User: The target is a DUF7718 domain-containing protein from Chloroflexota.

Target sequence: MTEREFLIYLDPETRLCRYRHYHVSDGKEITEFRIQLEVLVKGEWYAVVRYDTAHGTPHRDILHPNGEQTKDWFEGYSVADVLTIGQSDIMENWPSYRDRFIKEMKK

Starting antibody Fv, numbered sequentially along each chain: VH: EVQLQESGAELVRPGTSVKMSCKAAGYTFTDYDMGWVKQRPGHGLEWIGDIDPKNGETNYNEKFKGKATLTADTSSSTAYMQLSSLTSEDSALYYCARRQWLTGPTIDYWGQGTLVTVSA VL: DIVMTQSPASLSASVGETVTITCRASENIPFFLTWYQQKQGKSPQLLVYNGNQRAEGVPSRFSGSGSGTQFSLKINSLQPEDFGSYYCQHYDFFSSTFGTGTKLEIK

Structure prediction before any mutation:
């Protein structure tokens, strides 16, 4: 059983947005993961969207500055499929997720 | 400084086996995976497989299963690759390559290569 | 398995020109696209990782871009030391594939 974690800056020139990755594998397949988009605002890192396998079923959390979150469950999906979906979602949409979060903070 | 020193060139006959080495220095050997890459003229680079020295776990390119065997000796900080049942298709330059995980699974350092020539 | 196809296979250009090399994946790969440079008679060297992040010491005239199935390496204002071969690579957690390679030659 192997655990891996790493961090990728999505805006390498400014380093204000990053992808945080954690997974567990059994050598053949990924069995658990937690991936999230983080944004730096006023010196503090915030999780903005997260995909993980907590509680046995993969899901996405949409996170808000007020502490609320919306959870979307991926019933019937494999762990590997949701990991790919989540990575693609974060890679494609991180600027929109960032802009939404920052706009919400200003209220 | 990270160094990967590979063993010297090999001239071998078809049907035999060869075992090459990659001695690592300048870092904690068990903290990184060691990959192996084949290069023939006109064929570019081919990933053979990699090994986690900490626990001996390996991943192989399907093309090289049964051809290549990867091992590691943590006491000497040395990774090994054995090629079996050699044919002329195995004549190539073989690199060891360190795979890091801090910024995702990428190769950050390469050895100088071991030239294997399979000749009747 | 994922197939990585580079184009062009070979390219002639003059010092001072700007060139673009492409890498196409047979499947969506949200991250983990790496570019290597190999000068004649030398080992490959890491150039760009995670699609768009330059390795330490790599000049800013090199830039990576793309996502999904289509990735590019752009070299602005070619220098004499930039001629050689370029390879893309996809690593997932259990396997890897190199691209077919691009040879960049002086015109």
């Amino acid at each position: 059983m192997t655990e891996r974690e790493f961090l990728i800056y999505l805006d390498p020139e400014t380093r204000l947005c990053r992808y945080r990755h954690y997974h567990v594998s059994d050598g053949k397949e990924i069995t658990e993961f937690r991936i999230q988009l983080e944004v730096l605002v006023k010196g503090e890192w915030y999780a903005v969207v997260r995909y993980d396998t907590a509680h046995g079923t993969p899901h996405r959390d949409i996170l808000h500055p007020n502490g609320e979150q919306t959870k979307d469950w991926f019933e019937g999906y494999s762990v590997a499929d949701v990991l790919t979906i989540g990575q693609s979602d974060i890679m494609e949409n991180w600027p929109s997720y960032r802009d939404r979060f920052i706009k919400e903070m200003k209220k | 400084e990270v160094q990967l020193q590979e063993s010297g060139a090999e001239l071998v006959r078809p049907g035999t086996s060869v075992k090459m080495s990659c001695k690592a220095a300048g870092y904690t050997f068990t903290d990184y995976d060691m990959g192996w890459v084949k290069q023939r003229p006109g064929h570019g680079l081919e990933w053979i497989g990699d090994i986690d020295p900490k626990n001996g776990e390996t991943n192989y390119n399907e093309k090289f299963k049964g051809k290549a065997t990867l091992t590691a000796d943590t006491s000497s900080s040395t990774a090994y690759m054995q090629l079996s049942s050699l044919t002329s298709e195995d004549s190539a330059l073989y690199y060891c390559a360190r795979r890091q995980w801090l910024t995702g699974p990428t190769i950050d350092y390469w050895g100088q290569g071991t030239l294997v020539t399979v000749s009747a | 398995d994922i197939v990585m196809t580079q184009s062009p296979a070979s390219l002639s250009a003059s010092v001072g020109e700007t060139v673009t090399i492409t890498c196409r994946a047979s499947e969506n790969i949200p991250f983990f696209l790496t570019w290597y440079q190999q000068k004649q008679g030398k080992s490959p060297q890491l150039l760009v990782y995670n699609g768009n992040q330059r390795a330490e010491g790599v000049p800013s005239r090199f830039s990576g871009s793309g996502s999904g199935t289509q990735f590019s390496l752009k070299i602005n204002s070619l220098q004499p030391e930039d001629f050689g071969s370029y390879y893309c690579q996809h690593y997932d957690f259990f396997s890897s594939t190199f691209g077919t390679g691009t040879k960049l030659e002086i015109k």

All structures and binding outcomes here are predictions, with no affinity measurements behind them.

What happens with light asparagine 28 to leucine, proline 30 to lysine and phenylalanine 94 to glutamate?

Model: Predicted binding is reduced relative to the start, our initial reference. Light Phe94 covers target Ser25 and Gly27 through Ile30, whereas glutamate only grazes Lys28 and Glu29. Light Leu28 cannot keep the hydrogen bond to target Ser88, light Lys30 sits loosely against that helix, and heavy Asp52 loses its salt bridge to target Arg4. Any of these losses could contribute.

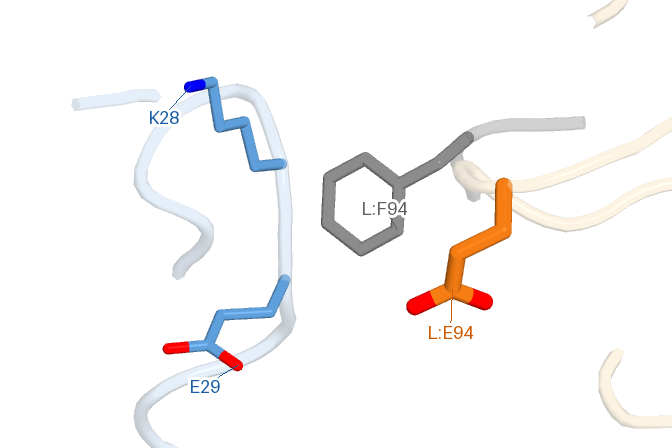
Light phenylalanine 94 to glutamate near target Lys28 and Glu29, with the old binder laid onto the new pose (old side chain gray, new orange, target blue). In every panel, a dashed line is a polar contact in that particular model; only those that persist from model to model count as bonds in the text.

User: What about heavy threonine 103 to alanine with light phenylalanine 31 to tyrosine?

Model: The modelled interaction gets much weaker. Light Phe31 nestles among target Ile8, Leu10, Tyr19, Gln87 and Met91, but tyrosine keeps only Gln87. Its hydroxyl may fit this largely hydrophobic site poorly. Heavy 103 makes little contact either way.

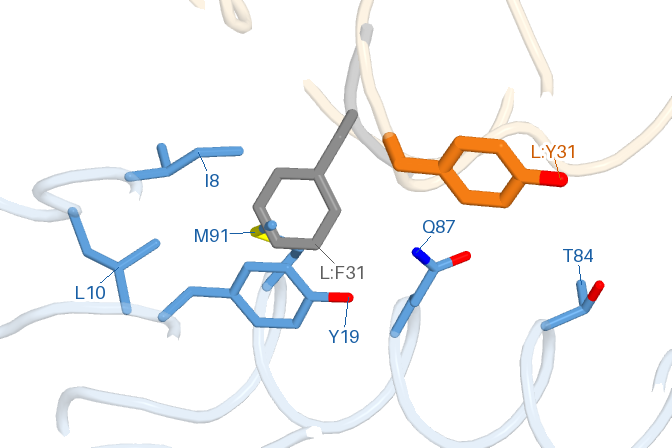
Light phenylalanine 31 to tyrosine, with target Ile8, Leu10, Tyr19, Gln87 and Met91.

User: And heavy glycine 104 to lysine with light phenylalanine 94 to histidine?

Model: This design scores far below the reference and cannot be placed reliably on the target. Heavy Gly104 brushes target Phe6, where lysine may be awkward, and histidine offers a smaller, more polar ring to the target's Gly27 loop. Both explanations are tentative.

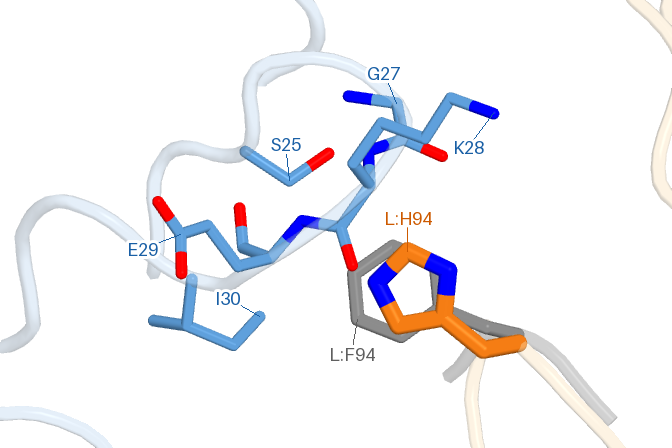
Light phenylalanine 94 to histidine, laid onto the earlier pose, with target Ser25 and Gly27 through Ile30.

User: Suppose those positions change differently: heavy glycine 104 to glutamate and light phenylalanine 94 to valine?

Model: It comes out behind in the prediction. Heavy Glu104 reaches target Ile8 and heavy Pro105 meets target Phe6, but the short light Val94 holds only target Lys28 and Glu29. Light Arg54 also loses its salt bridge to target Glu13. The losses apparently outweigh the gains.

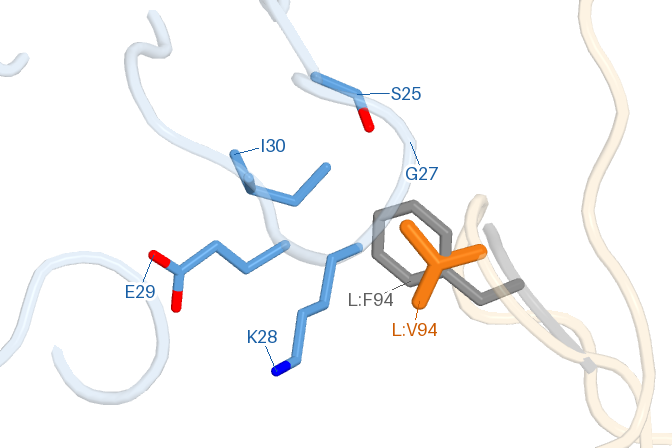
Light phenylalanine 94 to valine, with target Ser25 and Gly27 through Ile30.

User: How do light arginine 54 to lysine and phenylalanine 93 to isoleucine fare?

Model: Predicted binding is essentially unchanged, and the reference stays. Light Lys54 drops the bridge to target Glu13. Light Ile93 retains target His23 and Ile30 while releasing Phe6 and His21. Neither the bridge nor that aromatic ring seems indispensable.

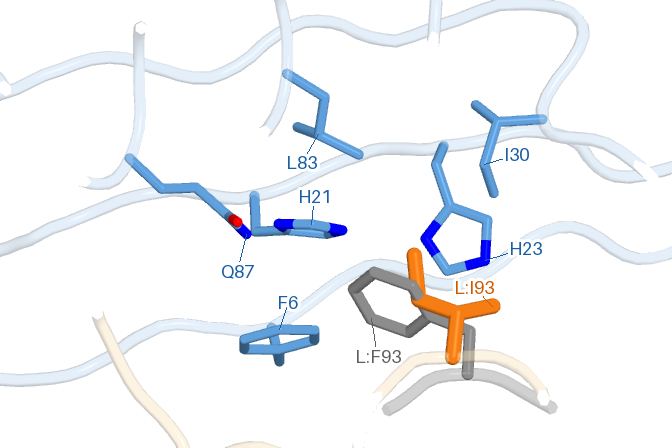
Light phenylalanine 93 to isoleucine, with target Phe6, His21, His23 and Ile30.

User: What follows from heavy glycine 104 to glutamine and light phenylalanine 93 to leucine?

Model: Predicted binding is greatly reduced, and the binder's placement becomes uncertain. Since light 93 tolerates isoleucine, suspicion falls on heavy 104, whose loop may need glycine's small size or flexibility beside target Phe6.

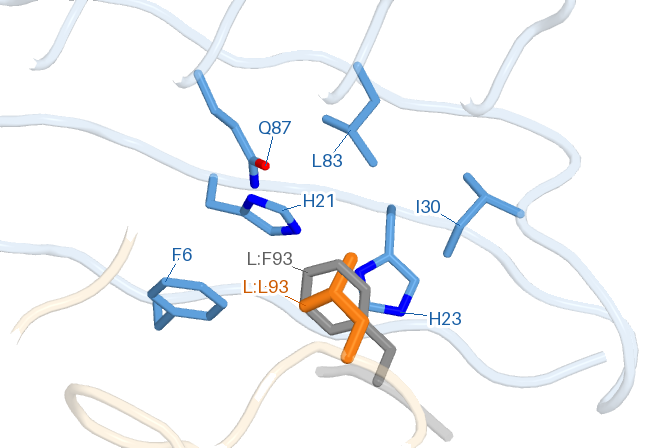
Light phenylalanine 93 to leucine, with target Phe6, His21, His23 and Ile30.

User: Take heavy threonine 103 to tryptophan, heavy glycine 104 to aspartate and light phenylalanine 31 to valine.

Model: The design falls far behind in the prediction, with no dependable binding arrangement. It adds bulk and charge where heavy CDR3 skims the target's Phe6 strand, and removes the well-embedded light Phe31 ring. These effects cannot be separated.

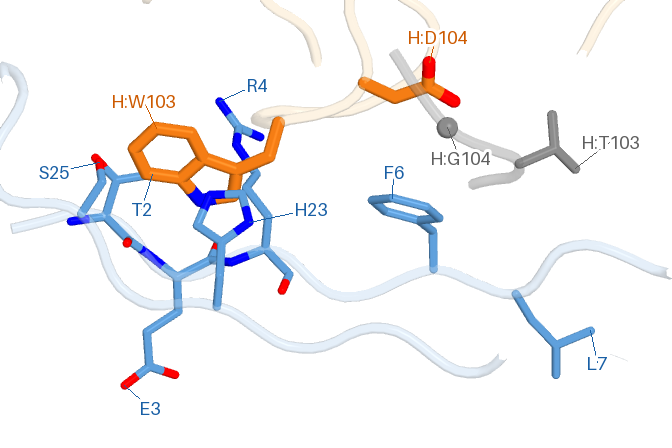
Heavy threonine 103 to tryptophan and glycine 104 to aspartate, laid onto the earlier pose, with target Arg4, Phe6 and Leu7.

User: What do heavy aspartate 52 to lysine and light glycine 51 to arginine do?

Model: The modelled interaction gets stronger, and this becomes the reference. Light 51, previously without steady contact, now lies against target Met91, and heavy Pro105 gains target Phe6. Heavy Lys52 rests on target Thr2, but trades a salt bridge with target Arg4 for a nearby like charge. The light Asn28 hydrogen bond and Arg54 bridge also disappear. New packing may compensate, though the contacts do not fully explain the gain.

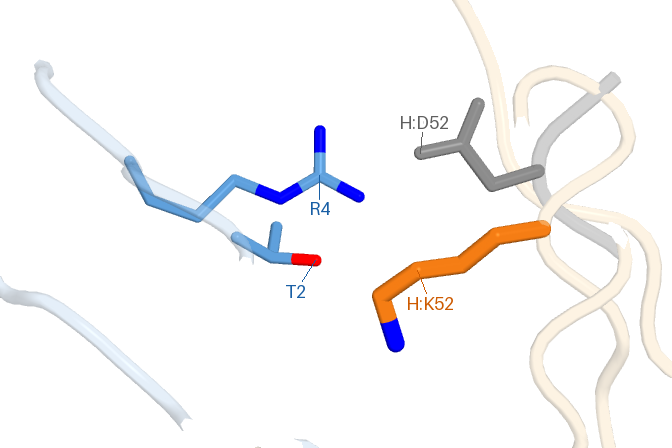
Heavy aspartate 52 to lysine, with target Thr2 and Arg4.

User: From there, what about heavy leucine 102 to lysine and light phenylalanine 93 to leucine?

Model: It scores below the new reference. Heavy 102 still only skims target Phe6 and Leu7, while light Leu93 keeps target His23 and Ile30 but loses His21. Light Asn28 regains its bond to target Ser88, and heavy Pro105 leaves target Phe6. Thinner packing may be the cost.

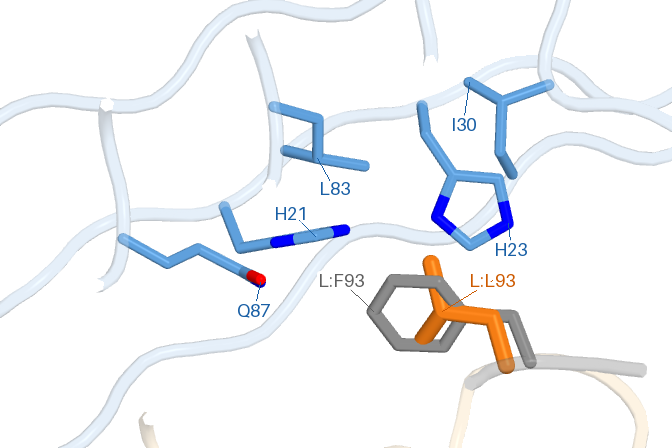
Light phenylalanine 93 to leucine, with target His21, His23 and Ile30.

User: And light arginine 51 to glutamate with light phenylalanine 93 to leucine?

Model: Predicted binding is sharply reduced. Light Glu51 scarcely reaches target Met91, light Leu93 holds only target Ile30, and heavy Pro105 again leaves target Phe6. Glutamate is shorter than arginine, and its charge may be unwelcome near target Glu92.

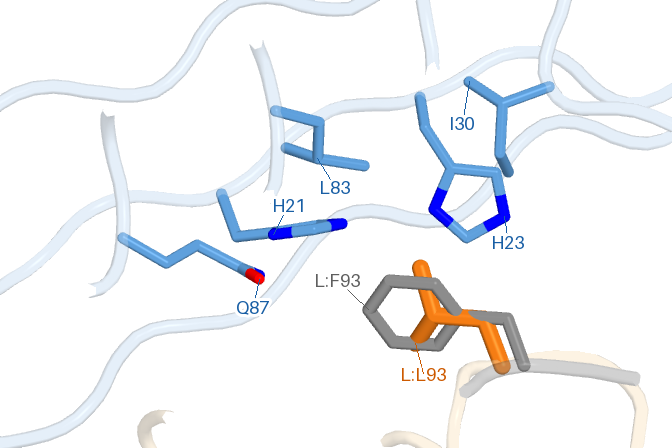
Light phenylalanine 93 to leucine, with target His21, His23 and Ile30.

User: How about light proline 30 to serine and phenylalanine 94 to glutamate?

Model: This scores far below the reference, and no trustworthy pose emerges. Serine removes the rigid light Pro30 ring from beside target Gln87. Light Glu94 puts an acid where a broad ring lay, close to target Glu29, which plausibly hurts.

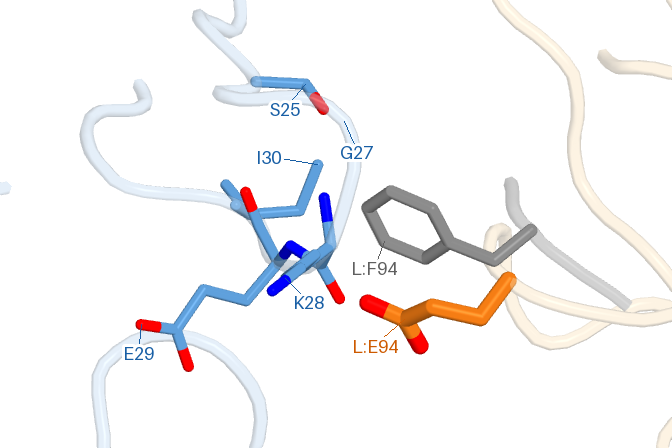
Light phenylalanine 94 to glutamate, laid onto the earlier pose, with target Ser25 and Gly27 through Ile30.

User: What if heavy leucine 102 to lysine and light phenylalanine 93 to leucine come with light isoleucine 29 to glycine?

Model: Predicted binding is improved, making this the reference. The first two substitutions fell behind as a pair, so light Gly29 makes the difference here. Unlike the isoleucine, it just reaches target Thr84 and Ser88, and it may let the light loops resettle. Light Asn52 gains target Pro12, and light Arg54 bridges to target Glu13 again. In exchange, light Pro30 leaves target Gln87, light Phe31 leaves target Ile8, and light Gln53 loses a hydrogen bond to target Tyr9.

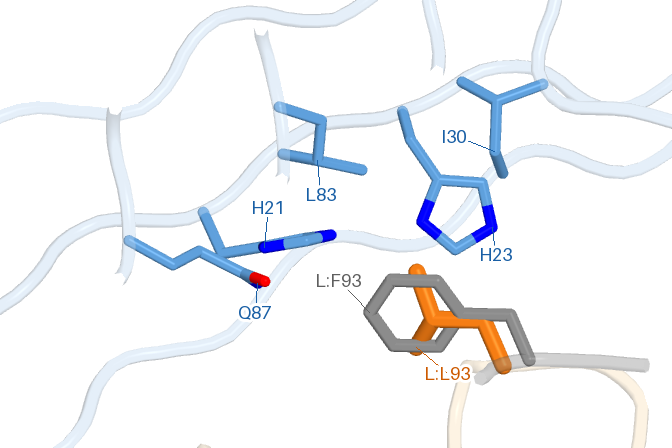
Light phenylalanine 93 to leucine, with target His21, His23 and Ile30.

User: What comes of heavy glycine 104 to isoleucine and light arginine 51 to isoleucine?

Model: The modelled interaction gets far weaker, and its geometry is unreliable. A branched side chain may strain heavy CDR3 beside target Phe6 and Ile8, while light Ile51 may lack arginine's reach toward target Met91.

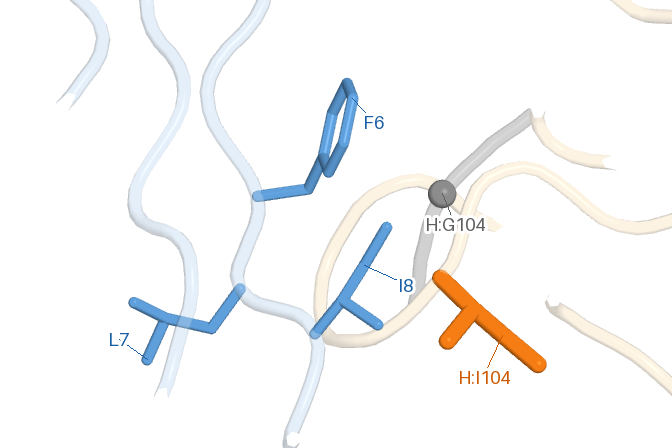
Heavy glycine 104 to isoleucine, with target Phe6, Leu7 and Ile8.

User: And heavy tryptophan 101 to leucine with light phenylalanine 31 to valine?

Model: It comes out far behind in the prediction, without a convincing fit. Heavy Trp101 spans target Arg4, Phe6 and His23, and light Phe31 sits against target Tyr19, Gln87 and Met91. Smaller aliphatic side chains probably cannot cover these surfaces.

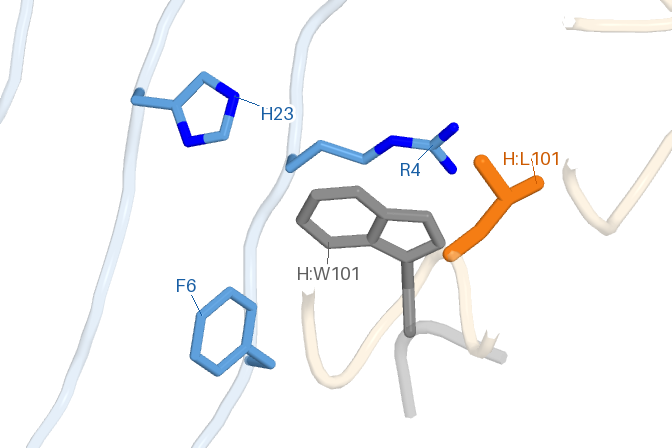
Heavy tryptophan 101 to leucine, laid onto the earlier pose, with target Arg4, Phe6 and His23.

User: What about heavy threonine 103 to aspartate and light glutamine 53 to asparagine?

Model: This design scores above the reference and replaces it. Light Asn53 keeps the contact with target Pro12 and restores the hydrogen bond to the target Tyr9 backbone, perhaps because the shorter amide is better positioned. Heavy 103 still only grazes target Leu7 and Ile8. The bond is a plausible cause, but neither substitution is tested alone.

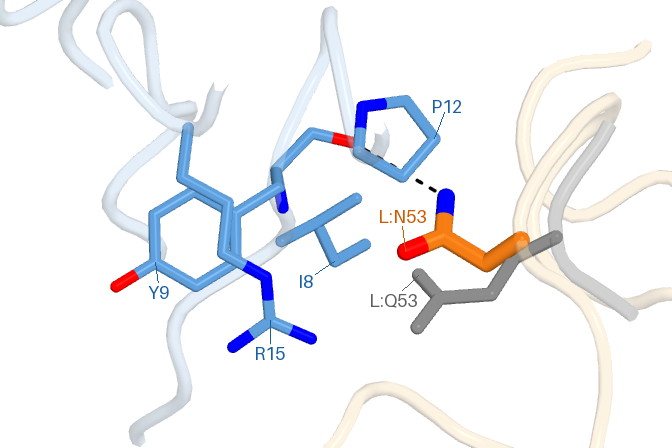
Light glutamine 53 to asparagine, with target Ile8, Tyr9, Pro12 and Arg15.

User: Consider heavy glutamate 57 to glutamine, light phenylalanine 31 to valine and light arginine 54 to isoleucine.

Model: Predicted binding is much reduced. Heavy Glu57 hydrogen-bonds to the target Gly27 backbone, whereas glutamine merely brushes target Thr2. Light Val31 and Ile54 make no steady contact, forfeiting both the aromatic packing and the bridge to target Glu13.

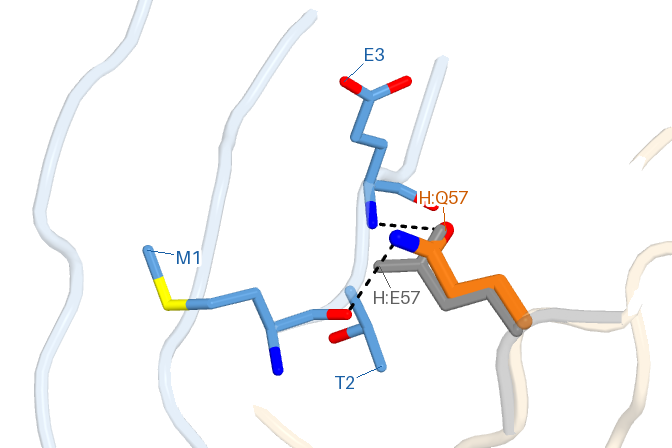
Heavy glutamate 57 to glutamine, with the old binder laid onto the new pose, near target Met1, Thr2 and Glu3.

User: How do heavy tryptophan 101 to phenylalanine, heavy aspartate 103 to tryptophan and light asparagine 52 to tyrosine fare?

Model: The modelled interaction gets much weaker. Heavy Phe101 keeps only target Arg4, and heavy Trp103 adds bulk without extra contact. Light Tyr52 loses asparagine's hydrogen bond to the target Leu10 backbone, and light Phe31 leaves its site. Light Pro30 gains the target helix and light Arg51 bridges to target Glu92, apparently too little to compensate.

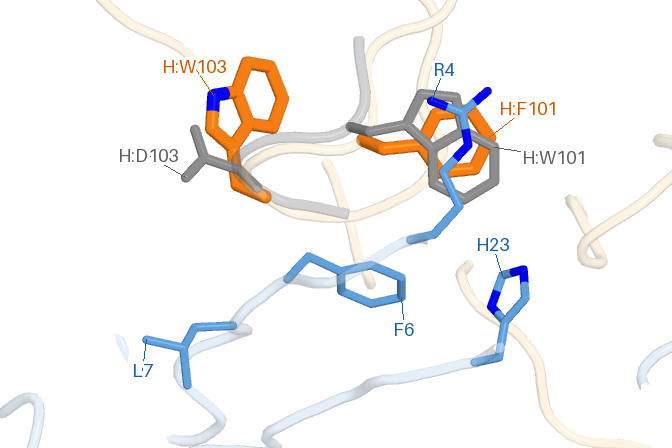
Heavy tryptophan 101 to phenylalanine and aspartate 103 to tryptophan, with target Arg4, Phe6, Leu7 and His23.

User: Which design is best overall?

Model: The reference carrying heavy Lys52, Lys102 and Asp103 with light Gly29, Arg51, Asn53 and Leu93. It scores far above the start, with a confidently predicted interface.

Its sequence: VH: EVQLQESGAELVRPGTSVKMSCKAAGYTFTDYDMGWVKQRPGHGLEWIGDIKPKNGETNYNEKFKGKATLTADTSSSTAYMQLSSLTSEDSALYYCARRQWKDGPTIDYWGQGTLVTVSA VL: DIVMTQSPASLSASVGETVTITCRASENGPFFLTWYQQKQGKSPQLLVYNRNNRAEGVPSRFSGSGSGTQFSLKINSLQPEDFGSYYCQHYDLFSSTFGTGTKLEIK

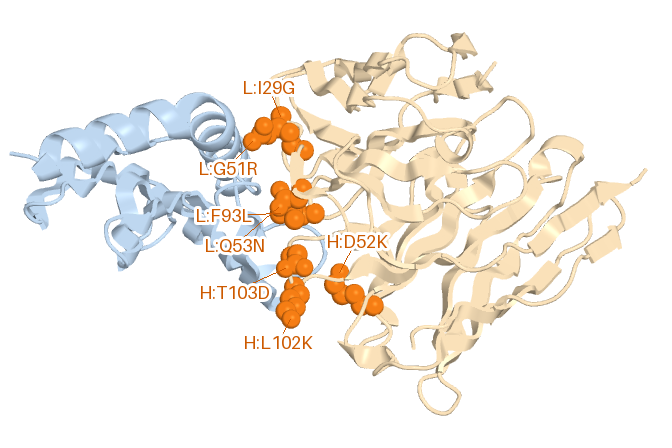
The whole final complex, target pale blue and binder pale orange, with side chains that differ from the start as orange spheres.

User: What does this target want from a binder?

Model: The predictions favor aromatic rings at three sites: heavy Trp101 across target Arg4, Phe6 and His23; light Phe31 against target Tyr19, Gln87 and Met91; and light Phe94 over the target's Gly27 loop. Light 93 accepts an aliphatic side chain against target His23 and Ile30.

Around these, they favor a long arginine at light 51 reaching target Met91, glycine at light 29, and short amides at light 52 and 53 bonding to the target Leu10 and Tyr9 backbone. Heavy Asp33 pairs with target Arg4 and heavy Glu57 bonds to target Gly27, while the light Arg54 bridge to target Glu13 seems less essential.

They disfavor shrinking the three rings or making them more polar, replacing heavy Gly104, and putting tryptophan at heavy 103. Because substitutions come in groups, these preferences for single positions remain inferences.